Side chains at a nanobody interface with a bacterial DUF86 protein

The surface this nanobody covers on its target, a bacterial DUF86 domain-containing protein, consists mainly of two helical stretches and the loop between them. It offers a hydrophobic patch of methionine, isoleucine, leucine and valine, with basic residues on one helix and acidic residues on the loop and the other helix.

Target sequence: MKPRDLASLVDIIEAARLARSFLAGIAKNNFDSNLMVQSAVIRQIEVMGEATKRLSEEFRNDHPHVPWRKIAGMRDILIHAYDHVDPDEVWNVVTGAMPGLLEQLELLLKSQRLDG

Starting nanobody: QLQLVESGGGLVQAGGSLRLSCTASGSTSAMGWFRQGPGKEREFVAVIRDFSGIIYYVDSVKGRFTISRDNAKNTLYLQMNSLKSEDTAVYYCAASEYILSRDYDYWGKGTRVTVSS

Backbone model:
């Protein structure tokens, strides 16, 4: 594995951990009214997308079970149409999809370090 | 330019079933179904959020309609069971450009569903 791919994978994992930690103990109605928490979570989603774009195509093709395109794509609205972001979907991604994604990425990182 | 093409509409007796299909010409984010009945405003029917995978239905179709998506074929489906006359409408496929978007940016031309009593 290339050093850049390892560094990018770590960046994705750390951003996902931070996004989840920012919502720890936060109810949905509190999230809806808390622009600071929303902004903090959205920043981590941006970091995840940027780091995913830095992964080599070879690395992404070697691990096709991870939804790399979707992770990278979450960043696109933040660059082009930030006022159209749906906080409900941000919440759903972080609380619903991200725990499983994070587990997959952590196992992937462990497998890369053991093999190398 | 993303294109959405619906199919599967038709005439069906009340209590019957239809399956609508929508094929996208490229990658999409959230995809869903809307409908417009005679003299009514277009209304939400169902959606699948792309990344979260969460599915929403309007209350009037819960338990009767099932939305599903085949990502390999870029195709969205709406299985409509136990159809009622009030389900008569033009059904539109819609998709968002961005994964986290609140908006539907792309719309099909629609497919007509007529439920006769």
């Amino acid at each position: 594995m290339k050093p850049r791919d390892l560094a990018s994978l770590v960046d994705i994992i750390e951003a996902a951990r931070l996004a989840r930690s920012f919502l720890a103990g936060i109810a949905k109605n509190n999230f809806d009214s808390n622009l600071m928490v929303q902004s903090a979570v959205i920043r981590q989603i941006e970091v995840m997308g940027e780091a995913t774009k830095r992964l080599s195509e070879e690395f992404r093709n070697d691990h096709p079970h991870v939804p790399w395109r979707k992770i990278a794509g979450m960043r696109d609205i933040l660059i082009h149409a930030y006022d159209h972001v749906d906080p409900d979907e941000v919440w759903n991604v972080v609380t619903g999809a991200m725990p499983g994604l994070l587990e997959q990425l952590e196992l992937l990182l462990k497998s890369q370090r053991l093999d190398g | 330019q993303l294109q959405l093409v619906e199919s599967g509409g038709g005439l069906v007796q009340a209590g019957g079933s239809l399956r609508l299909s929508c094929t996208a010409s490229g990658s999409t984010s959230a995809m869903g179904w809307f409908r417009q009945g005679p003299g009514k405003e277009r209304e939400f029917v169902a959606v699948i959020r792309d990344f979260s995978g969460i599915i929403y239905y309007v209350d009037s179709v819960k338990g009767r309609f099932t939305i599903s998506r085949d990502n390999a074929k870029n195709t969205l489906y709406l299985q409509m069971n136990s159809l009622k006359s009030e389900d008569t409408a033009v059904y539109y496929c819609a998709a968002s450009e961005y994964i986290l978007s609140r908006d539907y940016d792309y719309w099909g031309k629609g497919t007509r569903v007529t439920v006769s009593s």

All structures here are predicted, and every change in binding is a computational judgment of those structures rather than a measurement. Each step makes swaps in the nanobody and is compared with the parent sequence, the best design so far. Numbering runs sequentially along each chain and follows no antibody scheme.

The first step, I54L with Y98V, is predicted to be severely damaging. In the parent sequence, Ile54 rests against target Asn92, and Tyr98 spreads over target Asp76, Ile77, His80 and Ala81. Valine probably cannot cover the same area, but the variant has no reliable placement, and either swap could be responsible.

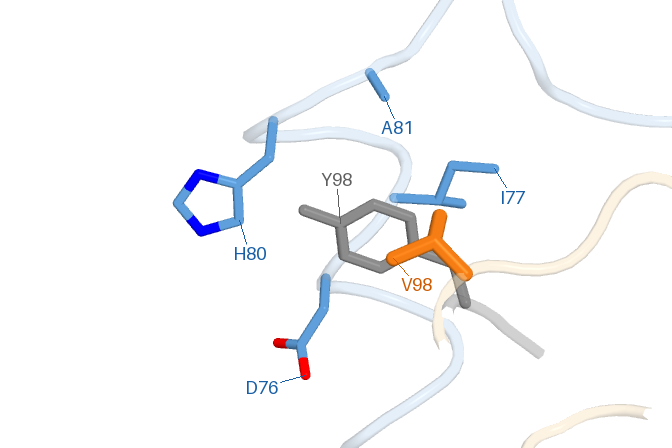
Y98V, with the old side chain gray, the new one orange, and target Asp76, Ile77, His80 and Ala81 blue. Throughout, dashed lines are the polar contacts of just the one model drawn; a bond that most other predictions lack is treated as absent in the text.

Pairing S52W with L100H is predicted to be very damaging. Binder Ser52 hydrogen-bonds to target Glu89, while Leu100 lies against target Ile45, Met74 and Ile77. Tryptophan removes a small hydroxyl and histidine brings polarity to a greasy patch, which may explain why no convincing complex forms.

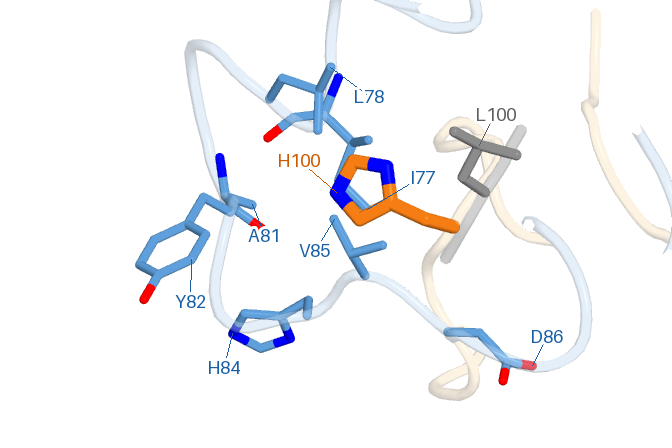
L100H near target Ile77, Leu78 and Asp86.

R49Y and S52T together are predicted to be strongly damaging. Both original residues engage target Glu89, Arg49 through a salt bridge and Ser52 through hydrogen bonds. The new contacts are uncertain, although threonine keeps a hydroxyl whereas tyrosine gives up the positive charge.

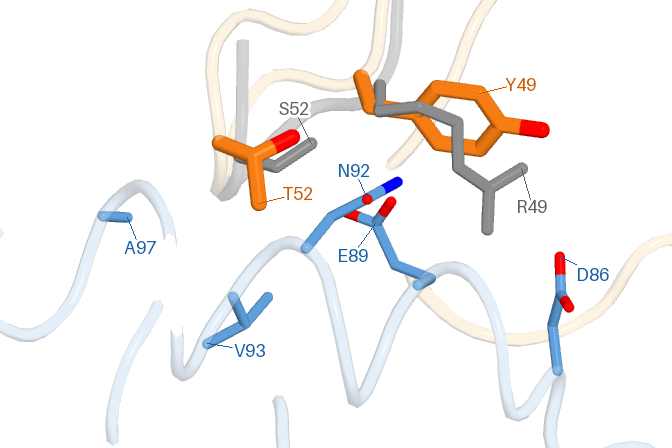
S52T and R49Y beside target Asp86, Glu89 and Asn92.

The next step, F51K with S101H, is predicted to be highly damaging. Binder Phe51 nestles among target Lys70, Ile71, Met74 and Val93, while binder Ser101 only grazes the surface. The variant cannot be placed with confidence; a lysine would plausibly be costly in this largely nonpolar site, next to another positive charge.

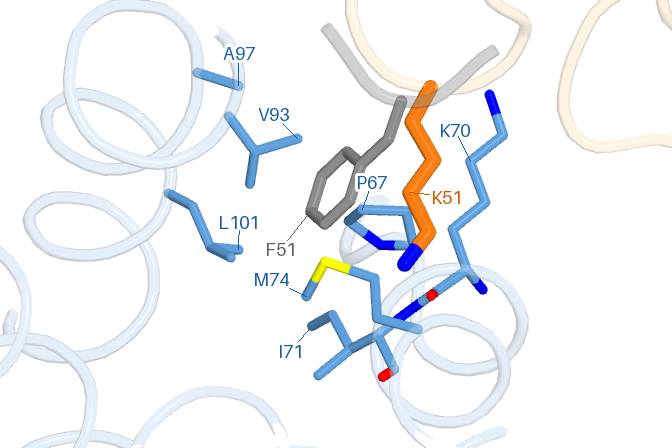
F51K among target Lys70, Ile71, Met74 and Val93.

Two histidines, R49H and D103H, are predicted to be severely damaging. Histidine is shorter than arginine and mostly neutral, so it is unlikely to preserve the salt bridge to target Glu89. The hydrogen bond from binder Asp103 to target His84 is also at risk, though no dependable structure shows what replaces either.

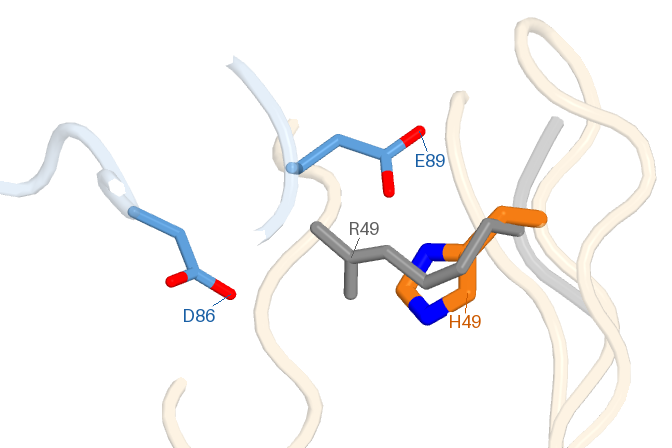
R49H with target Asp86 and Glu89.

Combining D50E, S52V and I99P is predicted to be very damaging. Binder Asp50 forms a salt bridge with target Lys70, and Ile99 touches target Lys70 and Gly73. The swaps lengthen the acid, constrain the backbone and remove the hydroxyl that Ser52 offers target Glu89. With the binding geometry unresolved, these effects cannot be separated.

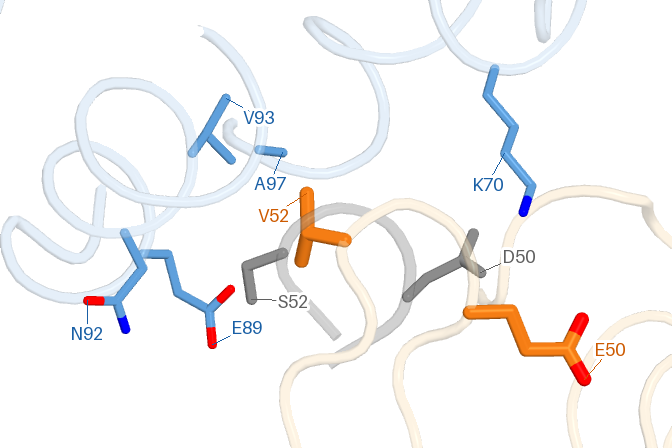
S52V and D50E near target Lys70, Glu89 and Asn92.

S29D with I54S is predicted to be advantageous, and both swaps enter the parent sequence. Where Ile54 simply leaned on target Asn92, Ser54 hydrogen-bonds to target Glu89 and Asn92. Binder Leu100 gains contact with target Leu78, Val90 and Val93, although binder Asp50, Phe51 and Tyr98 each lose some packing. Binder position 29, previously without a steady partner, now puts a negative charge near target Glu89. Serine therefore looks the likelier contributor, but it is not tested alone.

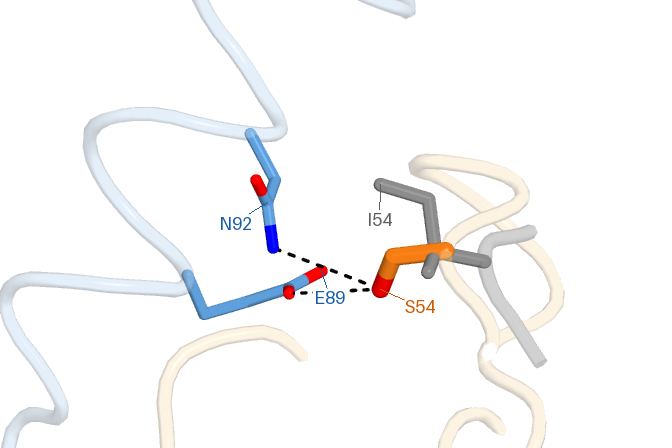
I54S beside target Glu89 and Asn92.

Making Y98F and R102Y is predicted to be strongly damaging. Binder Tyr98 touches target Ile77, and Arg102 follows the target loop, hydrogen-bonding to the backbone of His84 and Val85. A rigid ring may follow that loop less well than arginine, and the lost Tyr98 hydroxyl could matter too; the model settles on no clear arrangement.

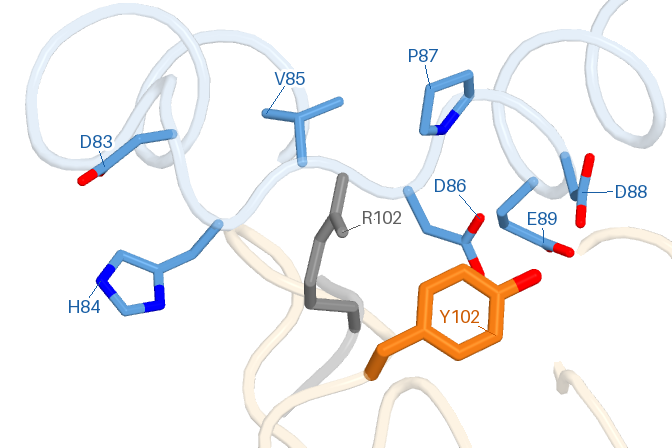
R102Y along target His84, Val85 and Asp86.

The triple swap R49K, L100N and S101F is predicted to be highly damaging. Lysine keeps the charge facing target Glu89, but polar asparagine seems a poor match for target Met74, Leu78, Val90 and Val93. Phenylalanine also adds bulk where serine just brushes target Ile77 and His84. No trustworthy complex emerges to distinguish these explanations.

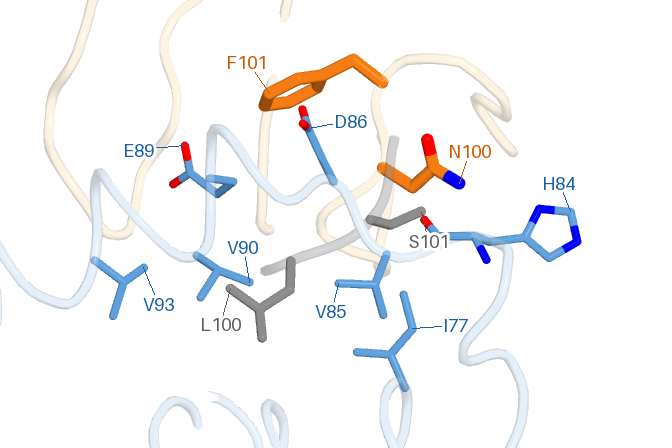
L100N and S101F near target Ile77, His84, Val90 and Val93.

R49K, I99P and D103S are jointly predicted to be advantageous, and all are carried forward. Lys49 makes its salt bridge with target Asp86 instead of Glu89. Pro99 keeps isoleucine's contacts with target Lys70 and Met74, and Ser103 still touches target His84 but loses the hydrogen bond. Elsewhere, target Arg69 gains a salt bridge from binder Glu97 and packing from Tyr98, binder Phe51 regains target Ile71, and binder Asp29 no longer sits close to target Glu89. Proline may hold the binder loop in a useful shape, though the credit belongs to the set.

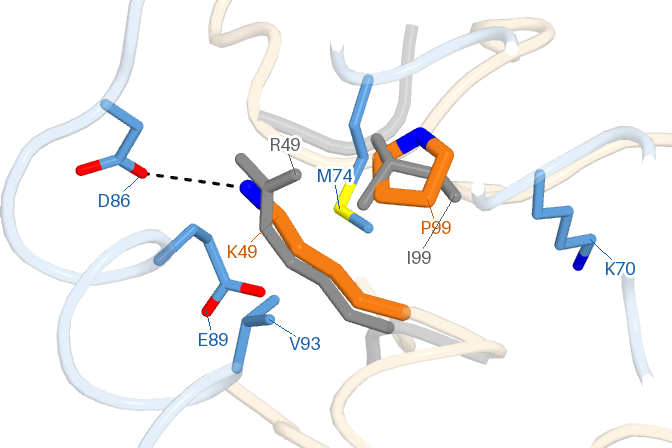
I99P and R49K with target Lys70, Met74, Asp86 and Glu89.

Y98W plus R102T is predicted to be severely damaging. Binder Tyr98 now lies across target Arg69, Gly73 and Ile77, where a larger ring may not fit, and threonine lacks the reach of Arg102 along target His84 and Val85. Both readings are tentative because the variant's position is uncertain.

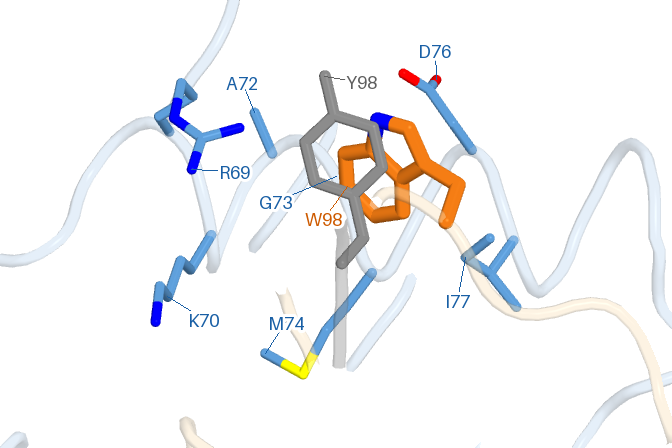
Y98W over target Arg69, Gly73 and Ile77.

The step to L100Y and S103D is predicted to be very damaging. Aspartate at binder position 103 hydrogen-bonded to target His84 in earlier designs, so suspicion falls on tyrosine, which may be too large for leucine's place between target Met74, Leu78 and Val90. There is no reliable geometry to confirm this.

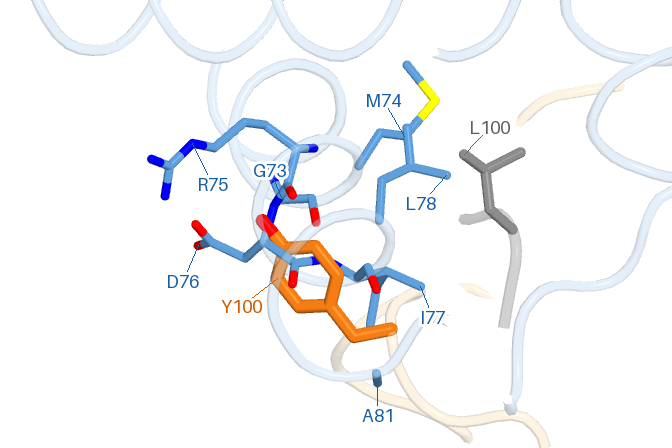
L100Y near target Met74, Ile77 and Leu78.

Together, F51V, S52Y and S54N are predicted to be strongly damaging. Valine probably underfills the site that Phe51 occupies among target Pro67, Ile71, Met74, Val93 and Ala97. Both binder serines that hydrogen-bond to target Glu89 give way to larger residues at the same time, and the interface is no longer well defined.

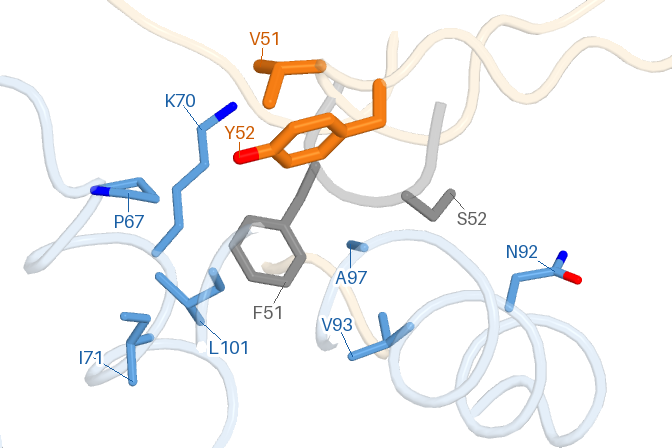
F51V and S52Y among target Pro67, Ile71, Asn92 and Val93.

D50Q with L100V is predicted to be highly damaging. Neutral glutamine cannot keep the salt bridge from Asp50 to target Lys70, and valine has less reach than leucine toward target Met74 and Leu78. Either loss might explain why the nanobody finds no clear seat.

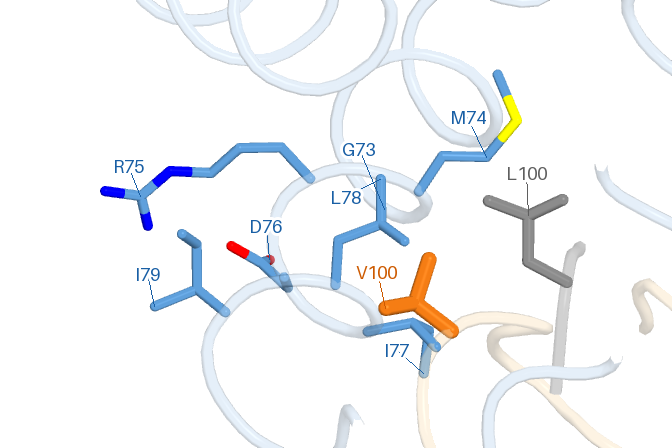
L100V beside target Met74, Ile77 and Leu78.

Introducing S52T and S101R is predicted to be damaging, though less so than the preceding step. Thr52 adds contact with target Val93 but loses serine's hydrogen bond to target Glu89, while Arg101 touches target His84 as well as Ile77. Binder Lys49 gains a salt bridge to target Glu89, yet binder Ser54 loses its bond to that residue and Ser103 leaves target His84. The losses appear to outweigh the gains.

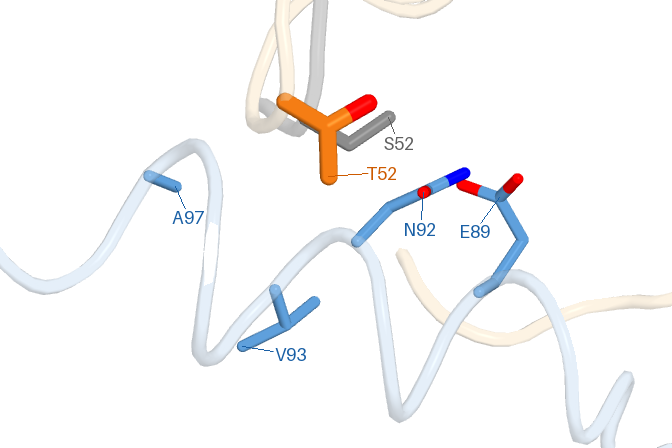
S52T with target Glu89, Asn92 and Val93.

The combination of F51G, S54Y and Y98Q is predicted to be severely damaging. Glycine leaves no side chain to fill the nonpolar site of binder Phe51, and glutamine removes the ring that covers target Gly73 and Ile77. Tyrosine is also unlikely to reproduce the hydrogen bonds from binder Ser54 to target Glu89 and Asn92. Any of these could matter, as the variant yields no credible bound structure.

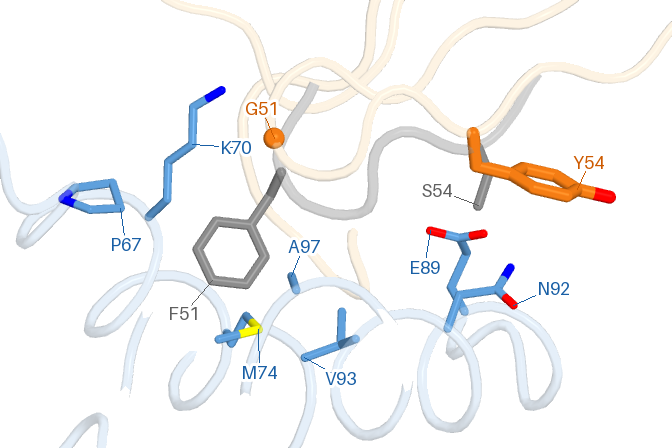
F51G and S54Y near target Met74, Glu89, Asn92 and Val93.

K49R with S52T is predicted to be advantageous and gives a new parent sequence. Lysine forms a salt bridge only with target Asp86, whereas arginine's broad charged group spans both Asp86 and Glu89. This time Thr52 keeps the hydrogen bond to target Glu89 and the contact with Asn92 while adding Val93. The value of threonine thus seems to depend on the residues that accompany it.

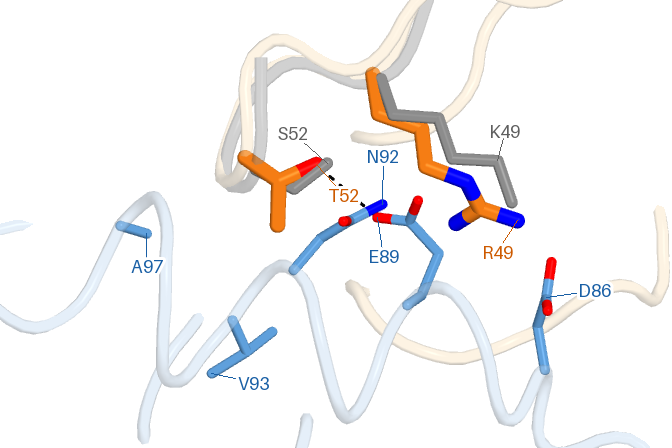
S52T and K49R with target Asp86, Glu89, Asn92 and Val93.

Making D29Y, D50E and S54K is predicted to be very damaging. Binder Asp29 and Asp50 now both form salt bridges with target Lys70; tyrosine removes one charge, and the longer glutamate may misplace the other. Lysine could attract target Glu89 but may be too long for the spot where Ser54 bonds to it and to Asn92. The new contacts remain unresolved.

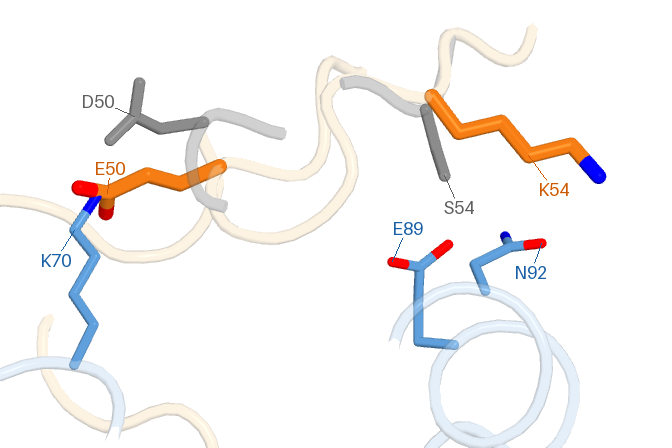
S54K and D50E beside target Lys70, Glu89 and Asn92.

S27A with D50P is predicted to be strongly damaging. Binder Ser27 only skims target Arg69 and Lys70, so the likelier cause is proline, which gives up the Asp50 salt bridge to target Lys70 and may distort the backbone next to binder Phe51. No firm placement is available to check this.

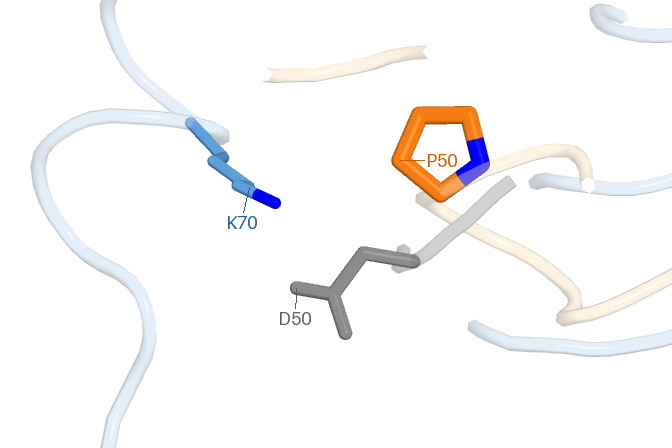
D50P next to target Lys70.

The best design overall comes from the K49R and S52T step and is predicted to bind far better than the starting nanobody. It differs from the start by S29D, S52T, I54S, I99P and D103S, with position 49 back at arginine.

Final nanobody: QLQLVESGGGLVQAGGSLRLSCTASGSTDAMGWFRQGPGKEREFVAVIRDFTGSIYYVDSVKGRFTISRDNAKNTLYLQMNSLKSEDTAVYYCAASEYPLSRSYDYWGKGTRVTVSS

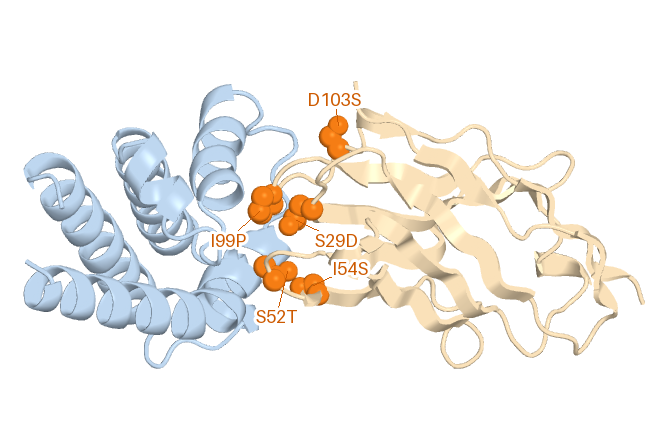
The whole final complex, with the target pale blue, the nanobody pale orange and the side chains that differ from the start as orange spheres.

Against this target, the predictions favor a nonpolar center of closely matched size. Binder Phe51 sits among target Ile71, Met74 and Val93, and binder Leu100 among target Met74, Leu78 and Val90. Beside them, binder Tyr98 covers target Gly73 and Ile77 and hydrogen-bonds to Arg69, while binder Pro99 rests on target Lys70 and Met74.

Around that center, they favor complementary charges and small hydrogen-bonding side chains. Binder Asp29 and Asp50 meet target Lys70, binder Glu97 meets target Arg69, and binder Arg49 spans target Asp86 and Glu89. Binder Thr52 and Ser54, joined by Tyr56, offer hydroxyls to the surface around target Glu89 and Asn92, and binder Arg102 holds the target loop at His84 and Val85.

The predictions disfavor variants that shrink binder Phe51 or Leu100 or make either polar, remove the charge at binder positions 49, 50 or 102, replace binder Tyr98, or put bulky residues at binder positions 52, 54 or 101. Because every step combines swaps, each of these preferences is an inference from the pattern across variants.